Substitutions in a minibinder directed at ribosomal silencing factor RsfS

The target was RsfS from Gammaproteobacteria, with the sequence: MSDITTLTSAVSPLAATQLSTEQLRDLVIDAMEDLKAQDISVLDVRAISDVTDIMIIASGASNRQVAAIANNVVEKAKAQGQQPVGTEGENNSEWVLVDLGDVIAHVMQPEVRAFYQLEKLWETAPEQVVNELASR

The starting design was a minibinder of 63 residues: SNKEKKKIVKEGKEILKEIGIKEEALEILAKLFDYAEKNPGPFTERFLEFLLELAELIYEASQ

Predicted structure:
């Protein structure tokens, strides 16, 4: 079974334009792992934002690896019919952002990632803010 | 557009100025808005909107 089932499922334009948040999440994670991205972190941000559903952060050791990981995310999304909304930061590739609508992917060099500490926003701010508002 | 990005960044910085820096999350947000101001190309409008919403939510919680 090498042809019909795989092609019909994988390349349907209708299915690709309606990928679920979870399908996009898994697609992005797989694309990052393909190129050995480091420290992949996934945050479900639906409780604190209507802008997107999930943010994913990963690291590449060099600007070349960051660019390659980000490009693989873009190419894998396109292969499933998901056209990226936008991509930013490609010029120097210290931090490349790939916007897929329901998922936003961030690929960063470790030094930039450590300085900005995006993960701390996800670890403390969502729960803390929600609890603070609800407790009043 | 770059004009909309600059507007969002300015609004975020104004919100953070009013709250003051009293939590680790606010310090992180301040750094991110500073980065976006200096590097207008790295951030999409949608990511900047996310950061602004978070700043506004923290402001409301701090009242």
């Amino acid at each position: 079974m090498s042809d019909i089932t795989t092609l019909t499922s994988a390349v349907s334009p209708l299915a690709a334009t309606q990928l679920s948040t979870e399908q996009l999440r898994d697609l992005v994670i797989d694309a990052m792992e393909d190129l050995k991205a480091q420290d992949i972190s996934v945050l479900d941000v639906r409780a604190i934002s209507d802008v997107t559903d999930i943010m994913i952060i990963a690291s590449g050791a060099s600007n070349r690896q960051v660019a390659a990981i980000a490009n693989n995310v873009v190419e894998k999304a396109k292969a499933q019919g998901q056209q990226p909304v936008g991509t930013e930061g490609e010029n120097n590739s210290e931090w490349v952002l790939v916007d897929l609508g329901d998922v936003i992917a961030h690929v960063m060099q470790p030094e930039v990632r450590a300085f900005y500490q995006l993960e701390k926003l996800w670890e403390t701010a969502p729960e803390q803010v929600v609890n603070e508002l609800a407790s009043r | 557009s770059n004009k909309e990005k600059k507007k969002i960044v300015k609004e975020g910085k104004e919100i953070l100025k009013e709250i003051g820096i009293k939590e680790e999350a606010l310090e992180i947000l301040a750094k991110l808005f500073d980065y976006a101001e200096k590097n207008p190309g790295p951030f999409t409008e949608r990511f900047l909107e996310f950061l602004l919403e978070l700043a506004e939510l923290i402001y409301e919680a701090s009242q």

The site on RsfS combined strand residues such as Met55, Trp95 and Leu97 with a helical stretch bearing Tyr116, Leu118 and Leu121, and a loop that included Ile48 through Val51. The binder met this largely hydrophobic surface with its second and third helices and the loop between them. All structures and binding outcomes described here were computed, not measured. Each variant was compared with the baseline, meaning the best design up to that point.

1. The first variant combined F47V and A61W in the binder's third helix. Phe47 had rested against target Met55, Leu97, His106 and Leu118, and Ala61 against target Glu132. With these swapped in, the design ended up a weaker predicted binder and was set aside. It could not be placed reliably on the target. Loss of the aromatic ring was a plausible cause, though the added tryptophan may have contributed.

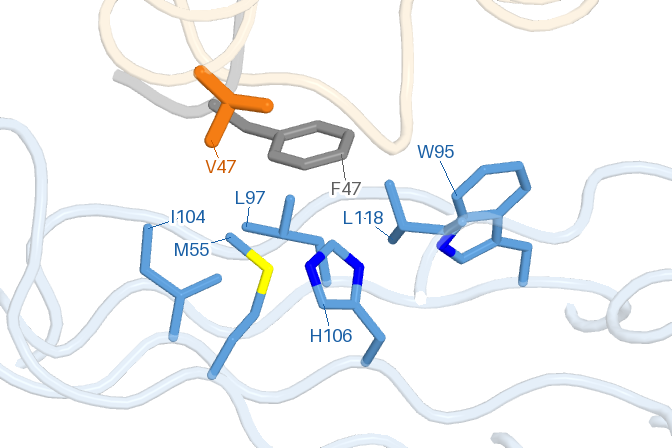
F47V near target Met55, Leu97, His106 and Leu118, with the old side chain in gray, the new one in orange and target residues in blue. The close-ups each come from a single predicted structure, whose polar contacts are dashed; the text counts only contacts that most of the models share.

2. P42Y replaced a binder loop proline that grazed target Glu88, Gly89 and Leu97. In terms of predicted binding, it left the design about on par with the baseline, which was retained. The tyrosine lay against target Gly89 and Asn92, a polar patch that apparently offered a large ring little net benefit.

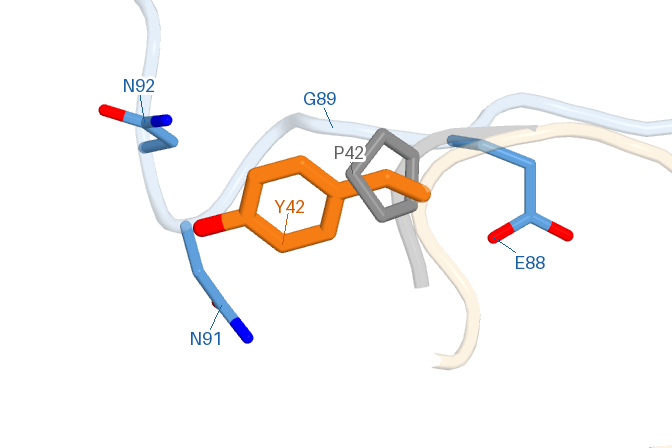
P42Y beside target Glu88, Gly89, Asn91 and Asn92.

3. Y35L and I58F were introduced together. Binder Tyr35, in the second helix, had contacted target Trp95 and Tyr116, while Ile58, in the third, scarcely reached target Val129. The modelled complex was likely tighter, and this variant became the baseline. Leu35 kept both aromatic partners, and Phe58 settled against target Ala125 and Pro126. Either a better fit of leucine or the added phenylalanine packing could explain the gain.

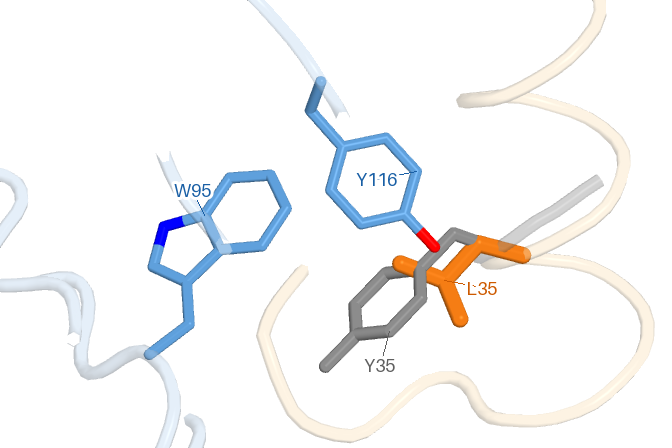
Y35L with target Trp95 and Tyr116.

4. L32Y altered a second-helix leucine that sat against target Trp95, Tyr116 and Leu118. Assessed against the target, the variant showed a predicted loss in affinity and was dropped. Tyrosine kept those neighbours and added a hydrogen bond to the backbone of target Tyr116. That bond presumably did not repay the cost of fitting a larger, more polar side chain into a space suited to leucine.

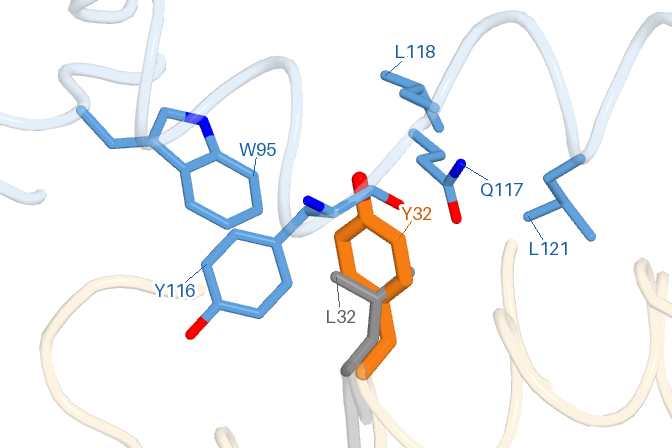
L32Y among target Trp95, Tyr116, Leu118 and Leu121.

5. L51R changed a third-helix leucine in only marginal contact with target Leu121. With this substitution, computed affinity fell sharply, and the baseline stood. No dependable bound arrangement emerged. The leucine may have supported the binder's own hydrophobic core, where a charged arginine would be poorly tolerated.

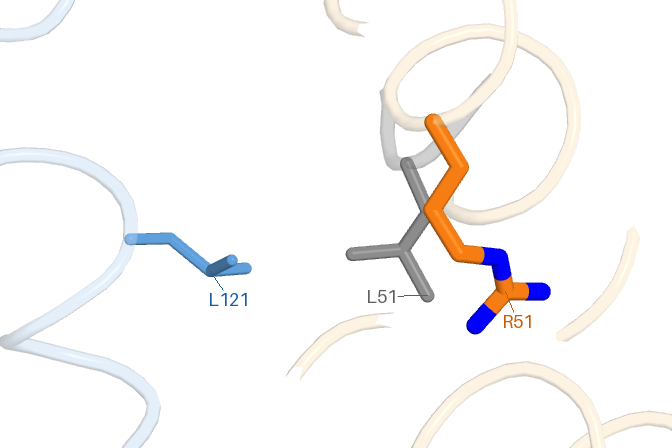
L51R next to target Leu121.

6. E23N replaced a glutamate in the loop before the binder's second helix, where it brushed target Thr124 and Pro126. Swapping in asparagine gave a stronger predicted binder, which became the baseline. Asn23 made no persistent target contact, although neighbouring binder Glu24 regained packing against target Lys120. The benefit was probably indirect, perhaps through the loop's conformation or the removal of a negative charge.

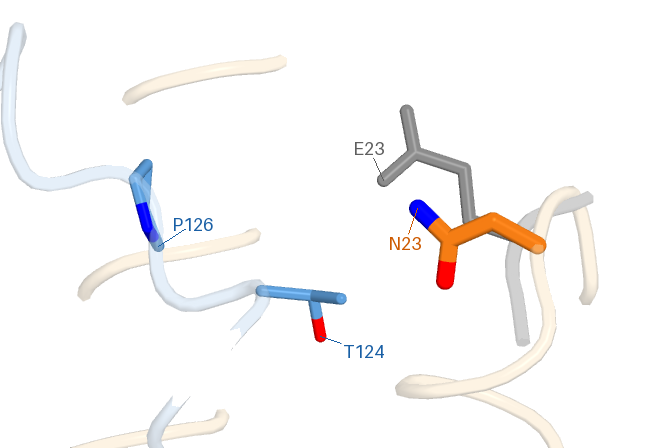
E23N with target Thr124 and Pro126.

7. F47P and L54E both altered the third helix. Binder Phe47 had engaged target Met55, Trp95, Leu97 and His106, and Leu54 had engaged target Ile48 and Leu121. For binding, the pair was predicted to make the design far inferior to the baseline, and it was discarded. Pro47 retained only target Leu97, while Glu54 hardly reached target Ile48 and Trp122. Lost hydrophobic packing, helix strain from proline and a charge facing nonpolar residues could all have contributed.

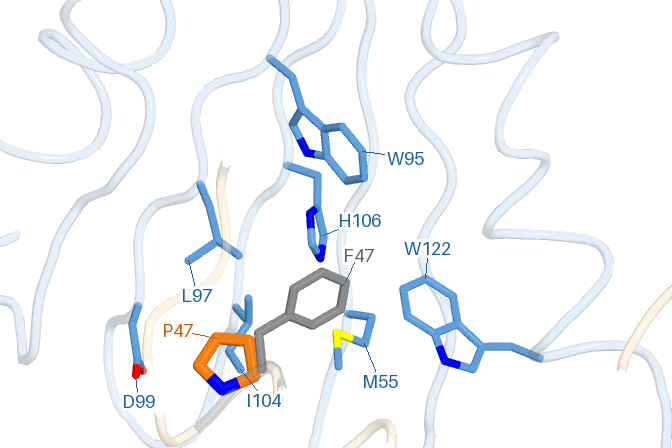
F47P with target residues including Met55, Trp95, Leu97 and His106.

8. L32A was paired with R46N. Binder Leu32 had contacted target Trp95, Tyr116 and Leu118. Arg46, in the third helix, had formed a salt bridge with target Asp99 and hydrogen bonds to the backbone of target Val51 and Gly101. The resulting complex was predicted to be looser, so the baseline was kept. Ala32 only skimmed target Leu118, and Asn46 hydrogen-bonded to target Asp99 but lacked the salt bridge and backbone bonds. Both side chains seemed too short to fill their predecessors' roles.

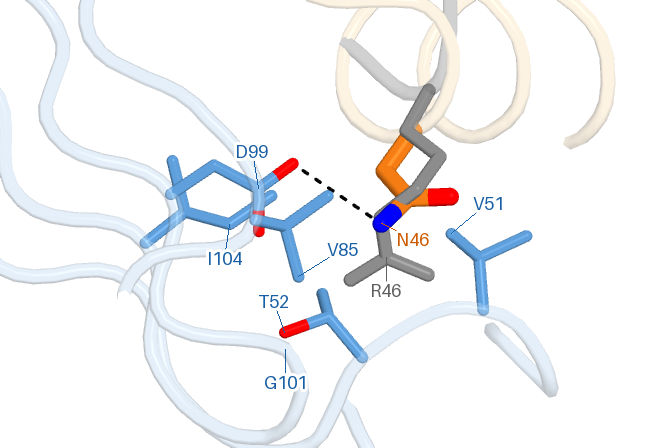
R46N near target Val51, Asp99 and Gly101.

9. A25M and L35W enlarged two second-helix residues. Binder Ala25 had lightly touched target Leu121 and Thr124, and Leu35 had rested on target Trp95 and Tyr116. Evaluation of this variant gave a large loss in predicted affinity, and it was not kept. Met25 reached target Lys120, Leu121 and Val129, while Trp35 retained its partners and hydrogen-bonded to target Tyr116. These added contacts did not explain the loss, although the extra bulk may have disturbed how the helix sat.

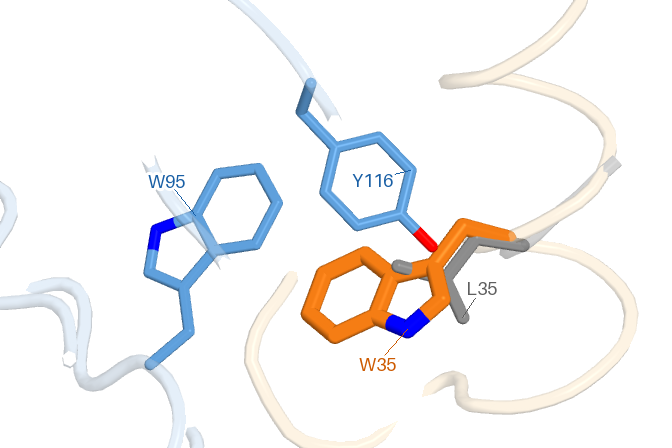
L35W beside target Trp95 and Tyr116.

10. P42G was combined with F47S. In this baseline, binder Pro42 lay against target Trp95, and Phe47 against target Met55, Trp95, Leu97 and His106. With both substitutions, expected affinity dropped steeply, and neither was carried forward. The binder's position on the target was uncertain. A small polar serine probably could not replace the ring, and glycine may also have made the loop too flexible.

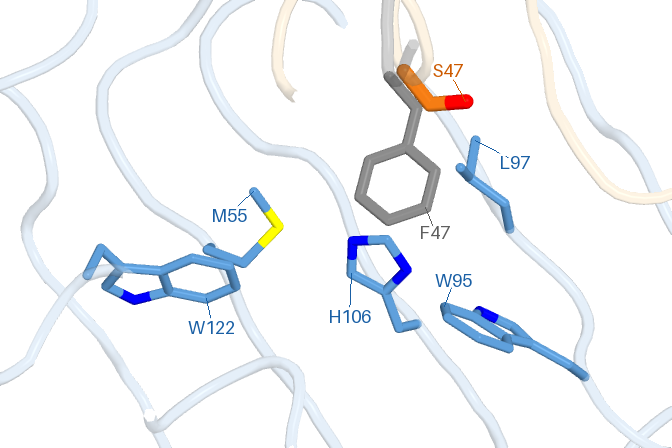
F47S among target Met55, Trp95, Leu97, His106 and Trp122.

11. E49D shortened a third-helix glutamate that made only glancing contact with target Val51. With aspartate swapped in, the design was predicted to bind much like the baseline, which remained in place. Asp49 was just as peripheral, suggesting that the length of this acidic side chain mattered little.

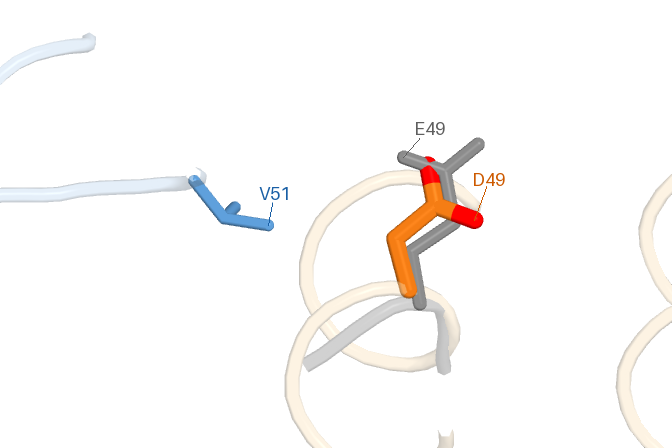
E49D next to target Val51.

12. K5R exchanged a first-helix lysine that formed a salt bridge with target Glu88. In modelled binding, the variant was roughly level with the baseline and was not adopted. Arginine made the same salt bridge, so either positive side chain appeared adequate.

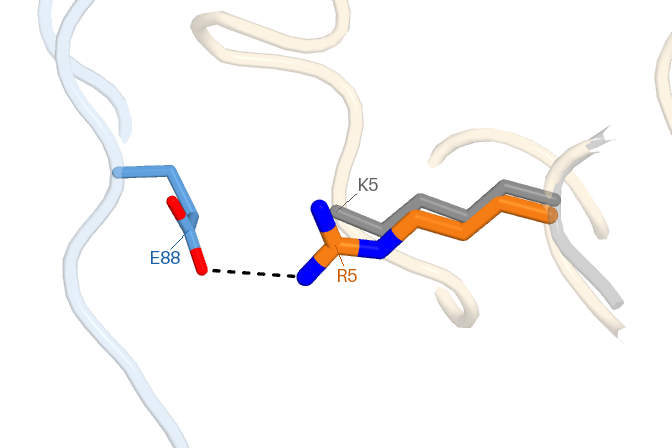
K5R with target Glu88.

13. E49F put an aromatic ring in place of the binder glutamate that grazed target Val51. The computed complex was likely no different in strength, and the baseline was unchanged. Phe49 packed against target Val51, while binder Glu53 lost its hydrogen bond to the backbone of target Asp50. Extra packing at this edge seemed to bring no net return.

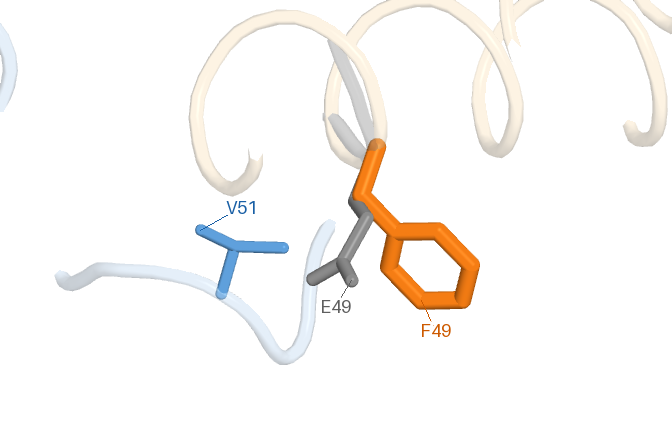
E49F beside target Val51.

14. P42A replaced the binder loop proline that rested on target Trp95. Assessed against the target, this variant showed a large predicted gain in affinity and became the baseline. Ala42 itself only brushed target Glu88, Gly89 and Leu97, but binder Phe43 gained packing against target Leu97, and binder Thr44 against target Thr87. A small residue free of proline's backbone constraint may have let the loop settle more closely, an advantage the bulky tyrosine had not provided in the starting design.

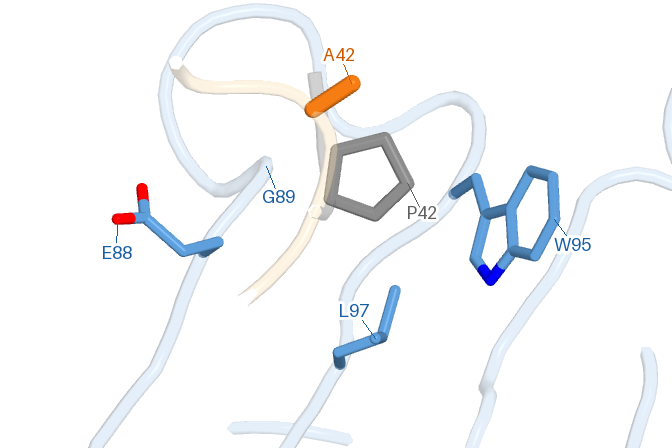
P42A near target Glu88, Gly89, Trp95 and Leu97.

15. E49I placed a branched hydrophobic residue where binder Glu49 had scarcely met target Val51. Predicted affinity stayed about where it was, and the glutamate was retained. Ile49 made fuller contact with that valine, and several contacts shifted elsewhere. As with aspartate and phenylalanine, the position appeared too peripheral to matter much.

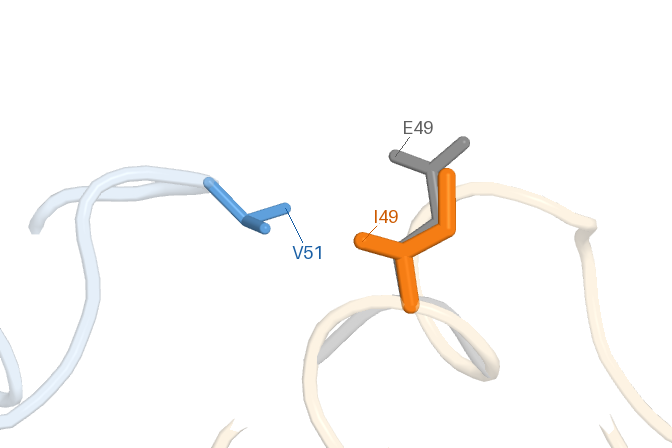
E49I with target Val51.

16. L35F and E53L were tested together. Binder Leu35 had contacted target Trp95 and Tyr116. Glu53, in the third helix, had hydrogen-bonded to target Ser49 and the backbone of target Asp50, while lying near that aspartate's like charge. Swapping in the pair produced a much weaker predicted binder, which was set aside. Phe35 kept both aromatic partners, whereas Leu53 lost the hydrogen bonds and only grazed target Ser49. The missing polar contacts, the larger residue at position 35, or both could have been responsible.

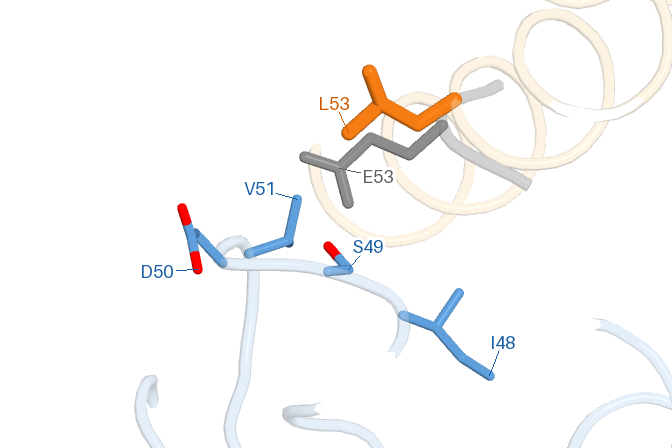
E53L alongside target Ile48, Ser49, Asp50 and Val51.

17. E53Q removed the charge from the same binder glutamate, the hydrogen-bonding partner of target Ser49 and Asp50. In terms of predicted binding, the design was on par with the baseline, which was kept. Gln53 preserved both hydrogen bonds and added another to target Asp50. This suggested that the charge was dispensable, and that relieving the repulsion brought little net benefit.

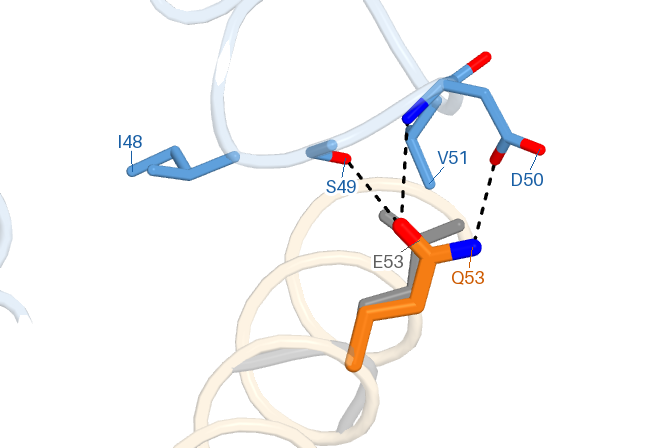
E53Q alongside target Ile48, Ser49, Asp50 and Val51.

The best design overall was variant 14, which carried E23N, Y35L, P42A and I58F. Its interface was modelled with confidence, and it was predicted to bind far better than the starting design.

Its sequence was: SNKEKKKIVKEGKEILKEIGIKNEALEILAKLFDLAEKNPGAFTERFLEFLLELAELFYEASQ

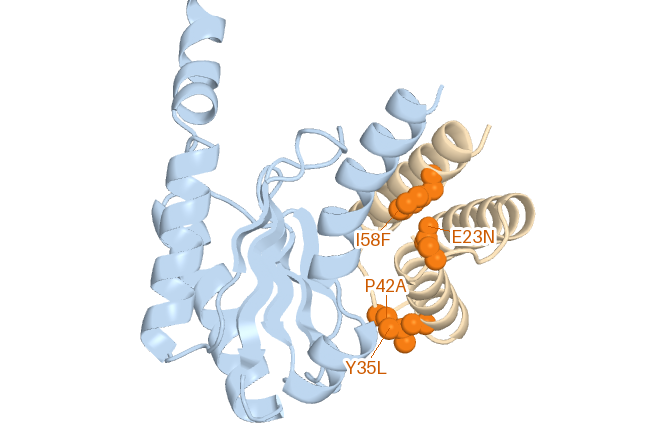
The whole final complex, with the target in pale blue, the binder in pale orange and the side chains that differ from the start as orange spheres.

Taken together, the predictions favored a hydrophobic centre bordered by polar contacts. On the binder's third helix, they favored aromatic Phe47 against target Met55, Leu97, His106 and Leu118. Every variant lacking it fared worse, although each carried a second substitution. Binder Phe50, Leu54, Leu57 and Phe58 extended this nonpolar face. On the second helix, leucines at positions 32 and 35 suited target Trp95 and Tyr116, though only position 32 was tested alone. At the border, the preferred designs kept the long, positive Arg46 against target Asp99, with glutamate or glutamine at binder position 53 for target Ser49 and Asp50, and lysine or arginine at position 5 for target Glu88.

In the binder's loops, the predictions favored alanine at position 42 and asparagine at 23, while third-helix position 49 tolerated every residue tried. They disfavored tyrosine at 32 and arginine at 51, along with the paired changes that enlarged 25 and 35, shortened 32 and 46, put proline at 47 with a charge at 54, or combined an aromatic ring at 35 with a nonpolar residue at 53.